# A nanobody against the aromatic helix of a resolvase domain protein

A tryptophan sits on a helix of the target, a resolvase N-terminal domain protein from Bacillota, among phenylalanines and close to an arginine and a lysine. The starting binder was a nanobody placed against this partly oily, partly charged surface. All structures and outcomes described here were predicted by computer, and none was measured.

Target sequence: MPRRFQPIEQRAECHKRSVRKEWIEDLVVGETMKMVMDGKAIEAIVSMLMDLQDRDNVNVPLYEQQLREADTAISNLLNAIQQGILTRSTKERLEELEKRRDELENRLACEKLAKPKVSAEFMTFWLHRFRKLDVRQKSHRKMLIDTFINAIFLYDDKMVITFNYKEGTKTITFAELQEAISNKNGSDLDCLAAPS

Starting nanobody: QVQLQESGGGLVQAGGSLRLSCAASGTTVSTNTMGWYRQAPGKEREFVATIFDDGDTDYADSVKGRFTISRDNAKNTVYLQMNSLKPEDTAVYYCAVVRYIPGEIFGFDYYWGQGTQVTVSS

Predicted complex (target, then binder):
Amino acid sequence: MPRRFQPIEQRAECHKRSVRKEWIEDLVVGETMKMVMDGKAIEAIVSMLMDLQDRDNVNVPLYEQQLREADTAISNLLNAIQQGILTRSTKERLEELEKRRDELENRLACEKLAKPKVSAEFMTFWLHRFRKLDVRQKSHRKMLIDTFINAIFLYDDKMVITFNYKEGTKTITFAELQEAISNKNGSDLDCLAAPS
Amino acid sequence: QVQLQESGGGLVQAGGSLRLSCAASGTTVSTNTMGWYRQAPGKEREFVATIFDDGDTDYADSVKGRFTISRDNAKNTVYLQMNSLKPEDTAVYYCAVVRYIPGEIFGFDYYWGQGTQVTVSS
């Protein structure tokens, strides 16, 4: 699931005030970890997931859409190659896309087979394992964000976080955001720099 | 290609013990989350035990204290030691690689073995 703040909201912020990507990630990771540590939040997530599992499986349409996107990208790249644009980059990109397509075909085939239900016990223990993650490591931070964050919306005066598997939003005001930014030693923020 | 082959099932009297084995190829048990599941006739497949890549283990409440999951990384094999067996433990037992795909609804992927029958007589 793509994170919206990186491709959409970064451009909107540049002509007023840039907020470093690192500061945004720190706040989002912090809120996600609070949710993971909250036993009532975990119970609510598990309850929602069990309810969704009792509905029709929605992953088949998702994989089918991603497979169509991969097929389209392959077709477009093959057209470019037929026009004489054959470079190391086009070859490498084609190999990536074909690998992705093969992966999606395998996932779709597995998903169409009857899948056993995920038990509430297993889901609860799986979610508890996120409590062990070290938020200082980039890969662990990415795993938290990819798992729990649906979208992040940046406004002139606030940031709004929406979550996977949880109703509601978290809103962080510009004043709260400024306090978090100013606590970072030696950092100047302006519209010209996006944090990496 | 991931392949899992279970063995060690059979008929055993209540109170007895069995050890199931799951030999893996096409994947490495020490770097994956591995699990045991079971399915009794007319019932849905249910979680039994998991061993995570870091060695942590978890168990269904119905088997805690009686079953132990372990692995032998040199043999690329996962085990389920089943003690104090009860007639309600009768099921086909399946080994699985459990892969979580972040950000997807029910983003658990399972690569299943063929299963091994365990029958516990009273």

Residues are numbered sequentially along each chain, without an antibody numbering scheme. At the start, the target's tryptophan, Trp126, touched binder Phe52 in CDR2 and Tyr100 and Phe108 in CDR3. Binder Asp54 and Asp56 formed salt bridges with target Arg129, while framework residues Phe47 and Trp112 rested on target Phe122 and Pro116, respectively.

## CDR2 along the helix

The first trial made the substitution D58N, and predicted binding became stronger. Binder residue 58 lay against target Phe125 both before and after. Asparagine keeps the shape of aspartate without the charge, which may be easier to accommodate beside an aromatic ring and the nearby target Glu121. Elsewhere, binder Ile105 gained contact with target Tyr165, and binder Tyr100 lost contact with target Thr147. This became the best design so far.

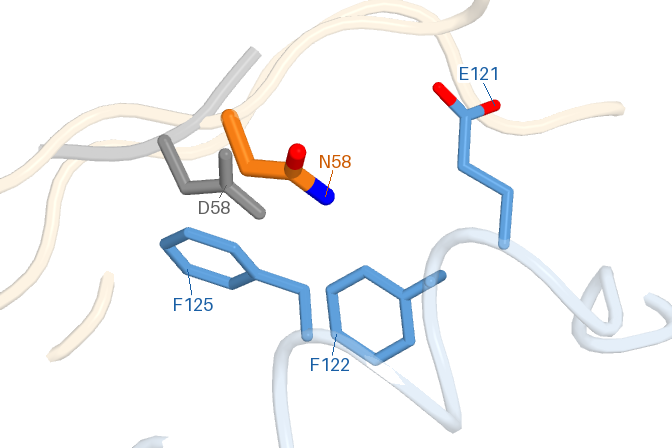
D58N near target Glu121, Phe122 and Phe125, with the old side chain in gray, the new one in orange and target residues in blue. Throughout, dashed lines are the polar contacts of just the one model drawn; the text follows the consensus of the predictions, so the two can differ.

With D56E/N58F in trial 2, the modelled interaction grew stronger. Binder Glu56 kept the salt bridges to target Arg129 and Lys132, and its longer side chain also reached Phe125. Binder Phe58 spread across target Glu121, Phe122 and Phe125, where asparagine had touched only Phe125. Both substitutions plausibly covered more nonpolar surface, but their shares could not be separated. Both were carried forward.

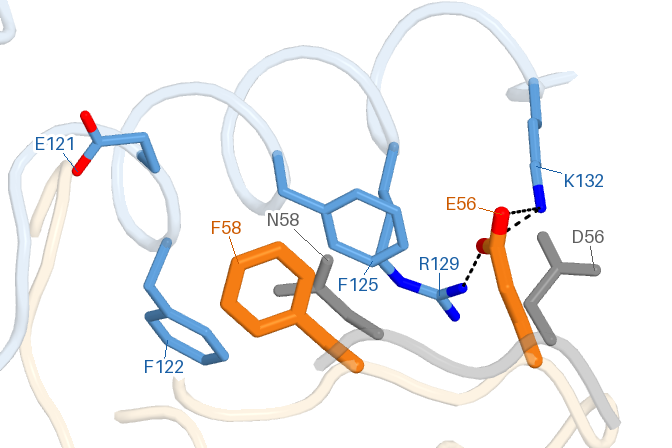
D56E/N58F with target Glu121, Phe122, Phe125, Arg129 and Lys132.

Trial 3 combined F52R/D53E/F106I/D109W, and predicted binding was far weaker. The variant could not be placed reliably on the target, so its contacts were unknown. Previously, binder Phe52 and Phe106 had both leaned on target Phe122 and Trp126, Asp53 had paired with target Arg129, and Asp109 had touched target Cys110. Removing those rings and putting an arginine near Arg129 could have been costly, though no single substitution could be blamed. The set was discarded.

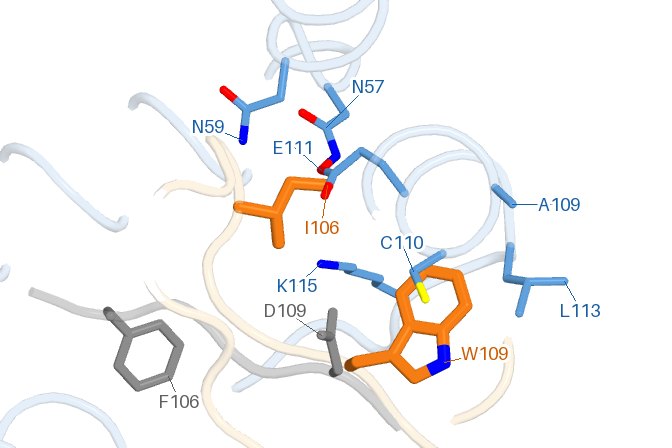
F106I/D109W laid onto the earlier design's pose, with target residues including Asn57, Asn59, Cys110, Glu111 and Lys115.

T57Y, in trial 4, left predicted binding about the same. Threonine and tyrosine alike only grazed target Phe125, so the added ring apparently found nothing to cover. Binder Thr57 stayed.

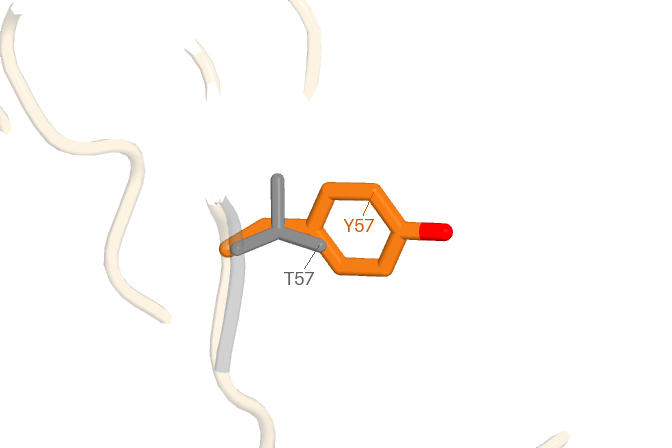
T57Y, with no target residue close enough to be drawn.

## CDR3 and CDR2 on either side of the tryptophan

Trial 5 introduced Y100L/F106P, and the modelled interaction was essentially unchanged. Binder Leu100 still touched target Trp126 and Phe130 but lacked the tyrosine's hydrogen bond to Thr147. Binder Phe106 had reached target Leu49, Val118, Phe122, Met123 and Trp126, whereas Pro106 settled on Met48 and Leu49. The pose shifted, bringing binder Thr33 and Val98 onto Trp126 while binder Ile105 lost its backbone hydrogen bond there. Gains and losses seemed to cancel, and the pair was not kept.

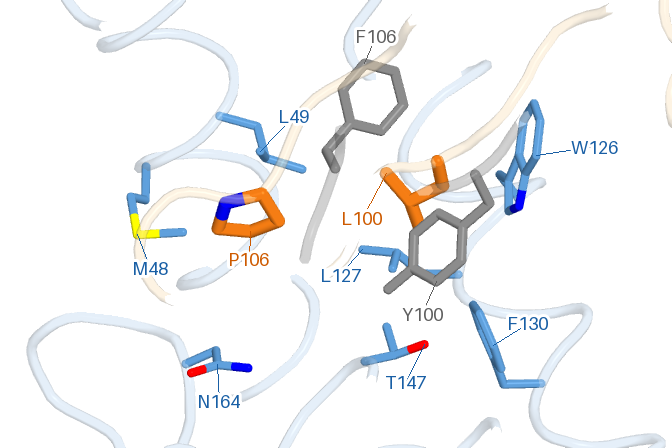
Y100L/F106P with the old binder laid onto the new pose, near target Met48, Leu49, Trp126, Phe130 and Thr147.

For F52E/D109L in trial 6, predicted binding again held level. Binder Glu52 gave up the ring's contacts with target Phe122 and Trp126, stayed against Phe125 and formed a salt bridge with Arg129. That charge pairing may have offset the lost packing. Binder Leu109 left target Cys110 and found no lasting partner. Neither substitution was adopted.

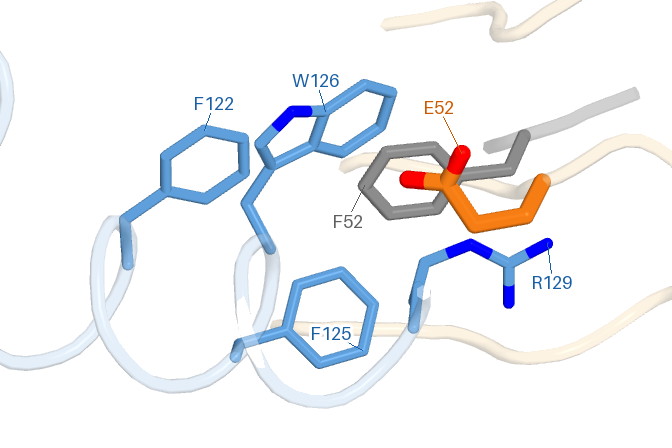
F52E with target Phe122, Phe125, Trp126 and Arg129.

Trial 7 tested T50I, with no real change in the modelled interaction. Isoleucine packed against target Phe122, which threonine had only brushed, but binder Asp61 also came close to the like-charged target Glu121. An added hydrophobic contact was evidently not enough, and Thr50 remained.

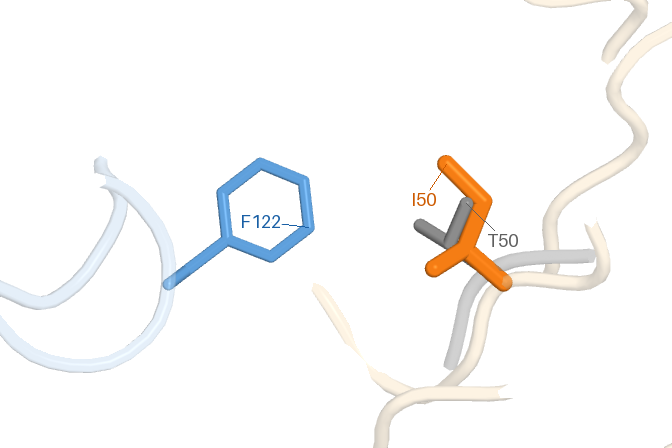
T50I beside target Phe122.

After E56D/I101R/G103P/I105V in trial 8, predicted binding was about as strong as before. The shorter binder Asp56 kept its salt bridge to target Lys132 but lost Arg129 and Phe125. Binder Arg101 paired with target Glu111, at the price of lying near the positive Lys115. Binder Pro103, like the glycine, hardly touched the target. Binder Val105 moved to target Asn59, giving up isoleucine's contacts with Trp126, Thr147, Phe148 and Asn164, while binder Phe108 gained Val118 and Phe122. These exchanges appeared to balance, and none was retained.

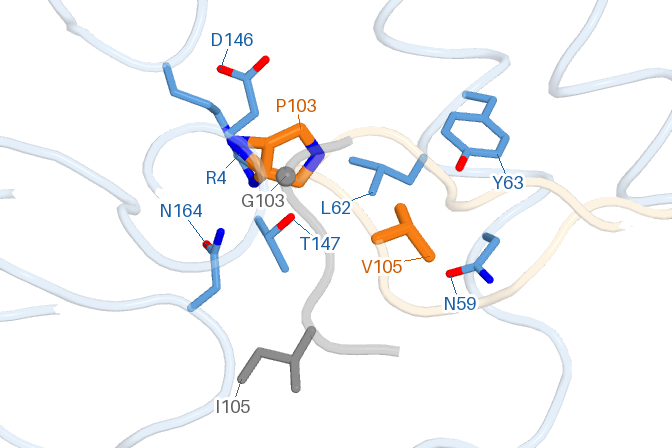
G103P/I105V with the old binder laid onto the new pose, near target Asn59, Asp146, Thr147 and Asn164.

Trial 9 brought together V98I/Y100L/E104R/F106P, and the modelled interaction strengthened. In a shifted pose, binder Ile98 packed on target Trp126, where valine had made no steady contact. Binder Leu100 lost the hydrogen bond to target Thr147 but covered Met123, Trp126 and Phe130. Binder Pro106 left the aromatic helix for target Ile45, Met48, Leu49 and Tyr165. Binder Arg104 formed a backbone-to-backbone hydrogen bond with Tyr165, whereas glutamate had scarcely met the target.

Because Y100L/F106P alone had been neutral, the gain seemed to require V98I, E104R or both, perhaps to seat the reshaped loop. The new bond at position 104 used only the backbone, so it was no evidence that a positive charge was needed. All four substitutions entered the best design so far.

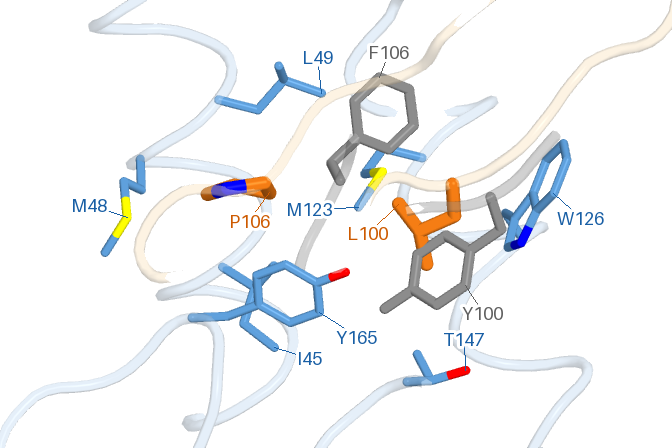
Y100L/F106P with the old binder laid onto the new pose, near target Ile45, Met48, Leu49, Met123, Trp126 and Tyr165.

## CDR3 beside the target's Lys115 loop

F58M/I101L/F108Y/Y110F, in trial 10, made predicted binding much weaker. Binder Met58 kept the phenylalanine's partners, but Leu101 lost a backbone hydrogen bond to target Tyr165. Binder Tyr108 hydrogen-bonded to target Gln53 and still touched Val118 and Met123, yet lost Phe122, Trp126 and the backbone bond to Lys115. Binder Phe110 held target Pro116 but not Lys115. The pose moved, and binder Thr33 and Phe52 also left Trp126. Uncovering the tryptophan may explain the decline, although no one substitution could be singled out. These conservative-looking changes were dropped.

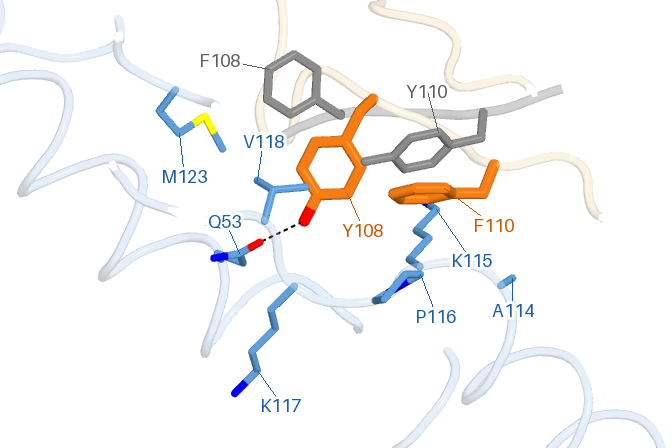
F108Y/Y110F with target residues including Gln53, Lys115, Pro116, Val118 and Met123.

In trial 11, D109R alone weakened the modelled interaction sharply. Binder Asp109 had only skimmed target Lys115, and arginine made no persistent contact, so the contacts did not explain so large an effect. Reversing the charge near target Lys115 and Lys117 may have been unfavorable, which would fit the tolerance of uncharged leucine in trial 6. Asp109 was kept.

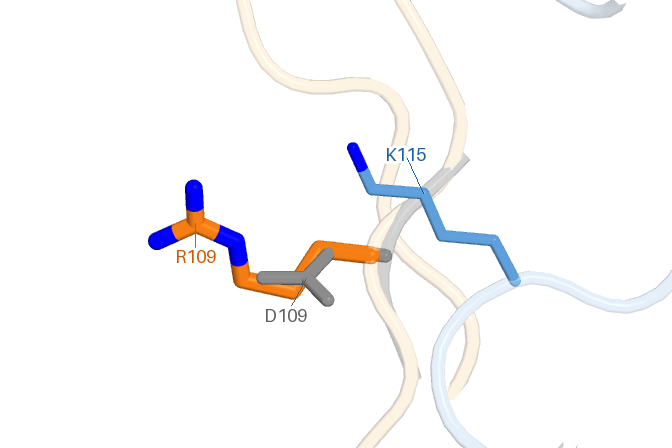
D109R near target Lys115.

Trial 12 paired T57Y/D109R, and predicted binding was weaker than for the best design so far. Binder Tyr57 again only grazed target Phe125, and Arg109 again lacked a partner. Binder Phe52 gained target Phe122, while binder Ile105 lost target Leu52. The earlier single substitutions pointed to the arginine as the likely cause, though the contacts did not make clear why this loss was milder. The pair was set aside.

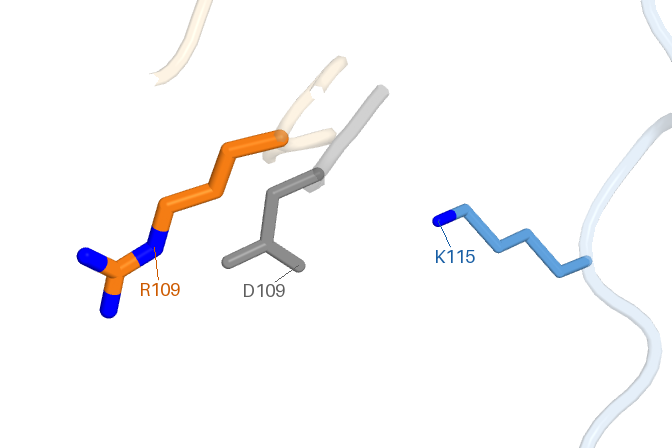
D109R, from the T57Y/D109R variant, near target Lys115.

## Around the target's Trp126 and Arg129

With I98F in trial 13, the modelled interaction got weaker. The ring lay on target Phe122 instead of Trp126, and binder Leu100 lost target Phe130. Phenylalanine was probably too bulky for the space that isoleucine filled, and Ile98 stayed.

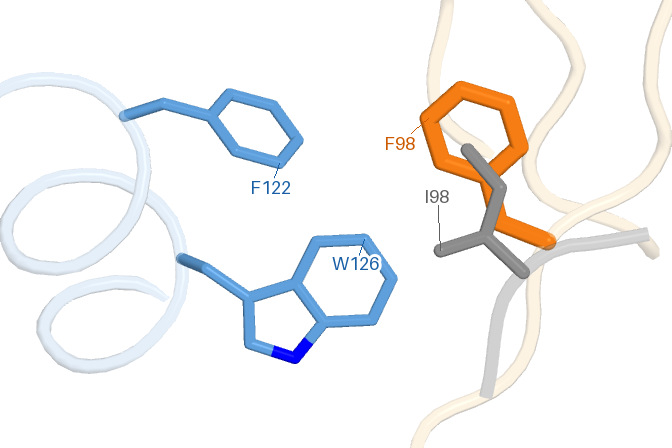
I98F with target Phe122 and Trp126.

Trial 14 made the substitutions T33R/F52W, and predicted binding scarcely changed. Binder Trp52 kept the phenylalanine's contacts with target Phe125, Trp126 and Arg129, while binder Arg33 lost the threonine's hold on Trp126. The pose shifted, and binder Ile98 also left Trp126. The larger ring may have compensated, but the contacts did not establish that. Neither substitution was carried forward.

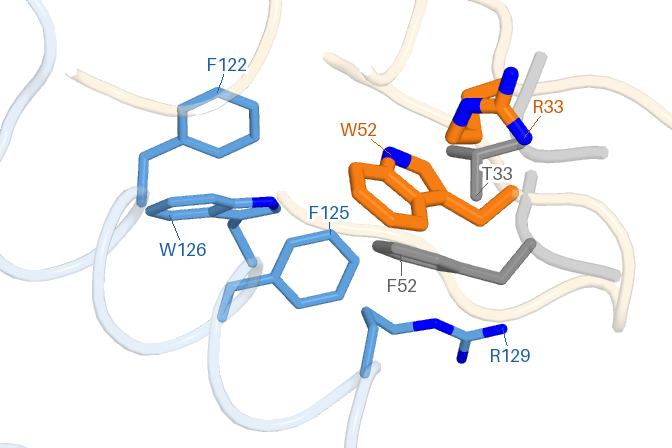
T33R/F52W with target Phe122, Phe125, Trp126 and Arg129.

E56Y followed in trial 15, and predicted binding was far weaker. Binder Tyr56 packed on target Phe125 and Arg129 but could not replace the salt bridges to Arg129 and Lys132. Since both aspartate and glutamate had been accommodated here, the lost negative charge was the likeliest cause. Glu56 was retained.

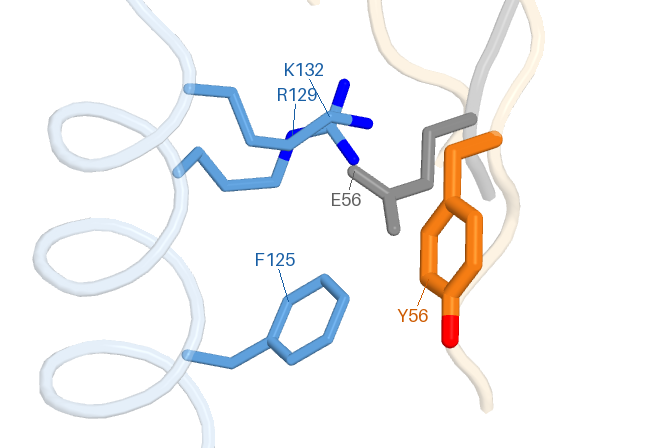
E56Y with target Phe125, Arg129 and Lys132.

## The whole complex

The best design overall came from trial 9 and differed from the start by D56E/D58F/V98I/Y100L/E104R/F106P. Its predicted binding was far stronger than that of the starting nanobody, with moderate confidence in the modelled interface.

Final nanobody: QVQLQESGGGLVQAGGSLRLSCAASGTTVSTNTMGWYRQAPGKEREFVATIFDDGETFYADSVKGRFTISRDNAKNTVYLQMNSLKPEDTAVYYCAVIRLIPGRIPGFDYYWGQGTQVTVSS

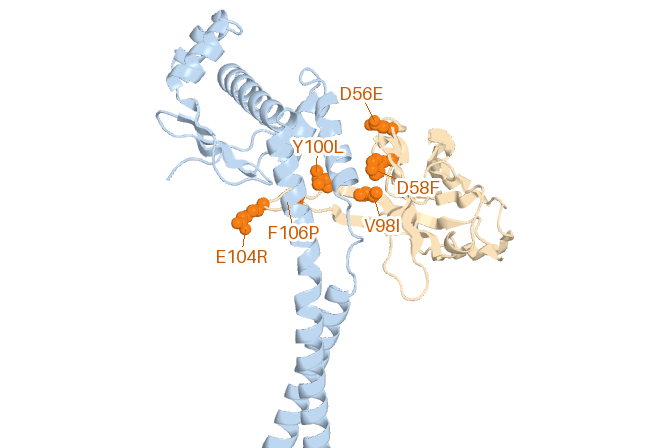
The final complex, with the target in pale blue, the binder in pale orange and side chains that differ from the start as orange spheres.

## What this target wants from a binder

The predictions favor nonpolar cover over target Phe122, Met123, Phe125, Trp126 and Phe130. In this binder, that came from phenylalanines at 52, 58 and 108 and aliphatic side chains at 98 and 100, although position 52 also tolerated glutamate or tryptophan in combined variants. They also favor acids facing target Arg129 and Lys132, supplied by binder Asp53, Asp54 and Glu56, with the clearest evidence at 56.

As part of a reshaped CDR3, the predictions favor binder Pro106 against target Ile45, Met48 and Leu49, with backbone hydrogen bonds from binder residues 101, 103 and 104 to target Tyr165. Binder Tyr37, Tyr110 and Trp112 completed the modelled interface at target Pro116.

They argue against trading the acid at binder position 56 for a ring, enlarging 98 to phenylalanine or placing arginine at 109. Extra bulk at 50 or 57 brought no predicted gain.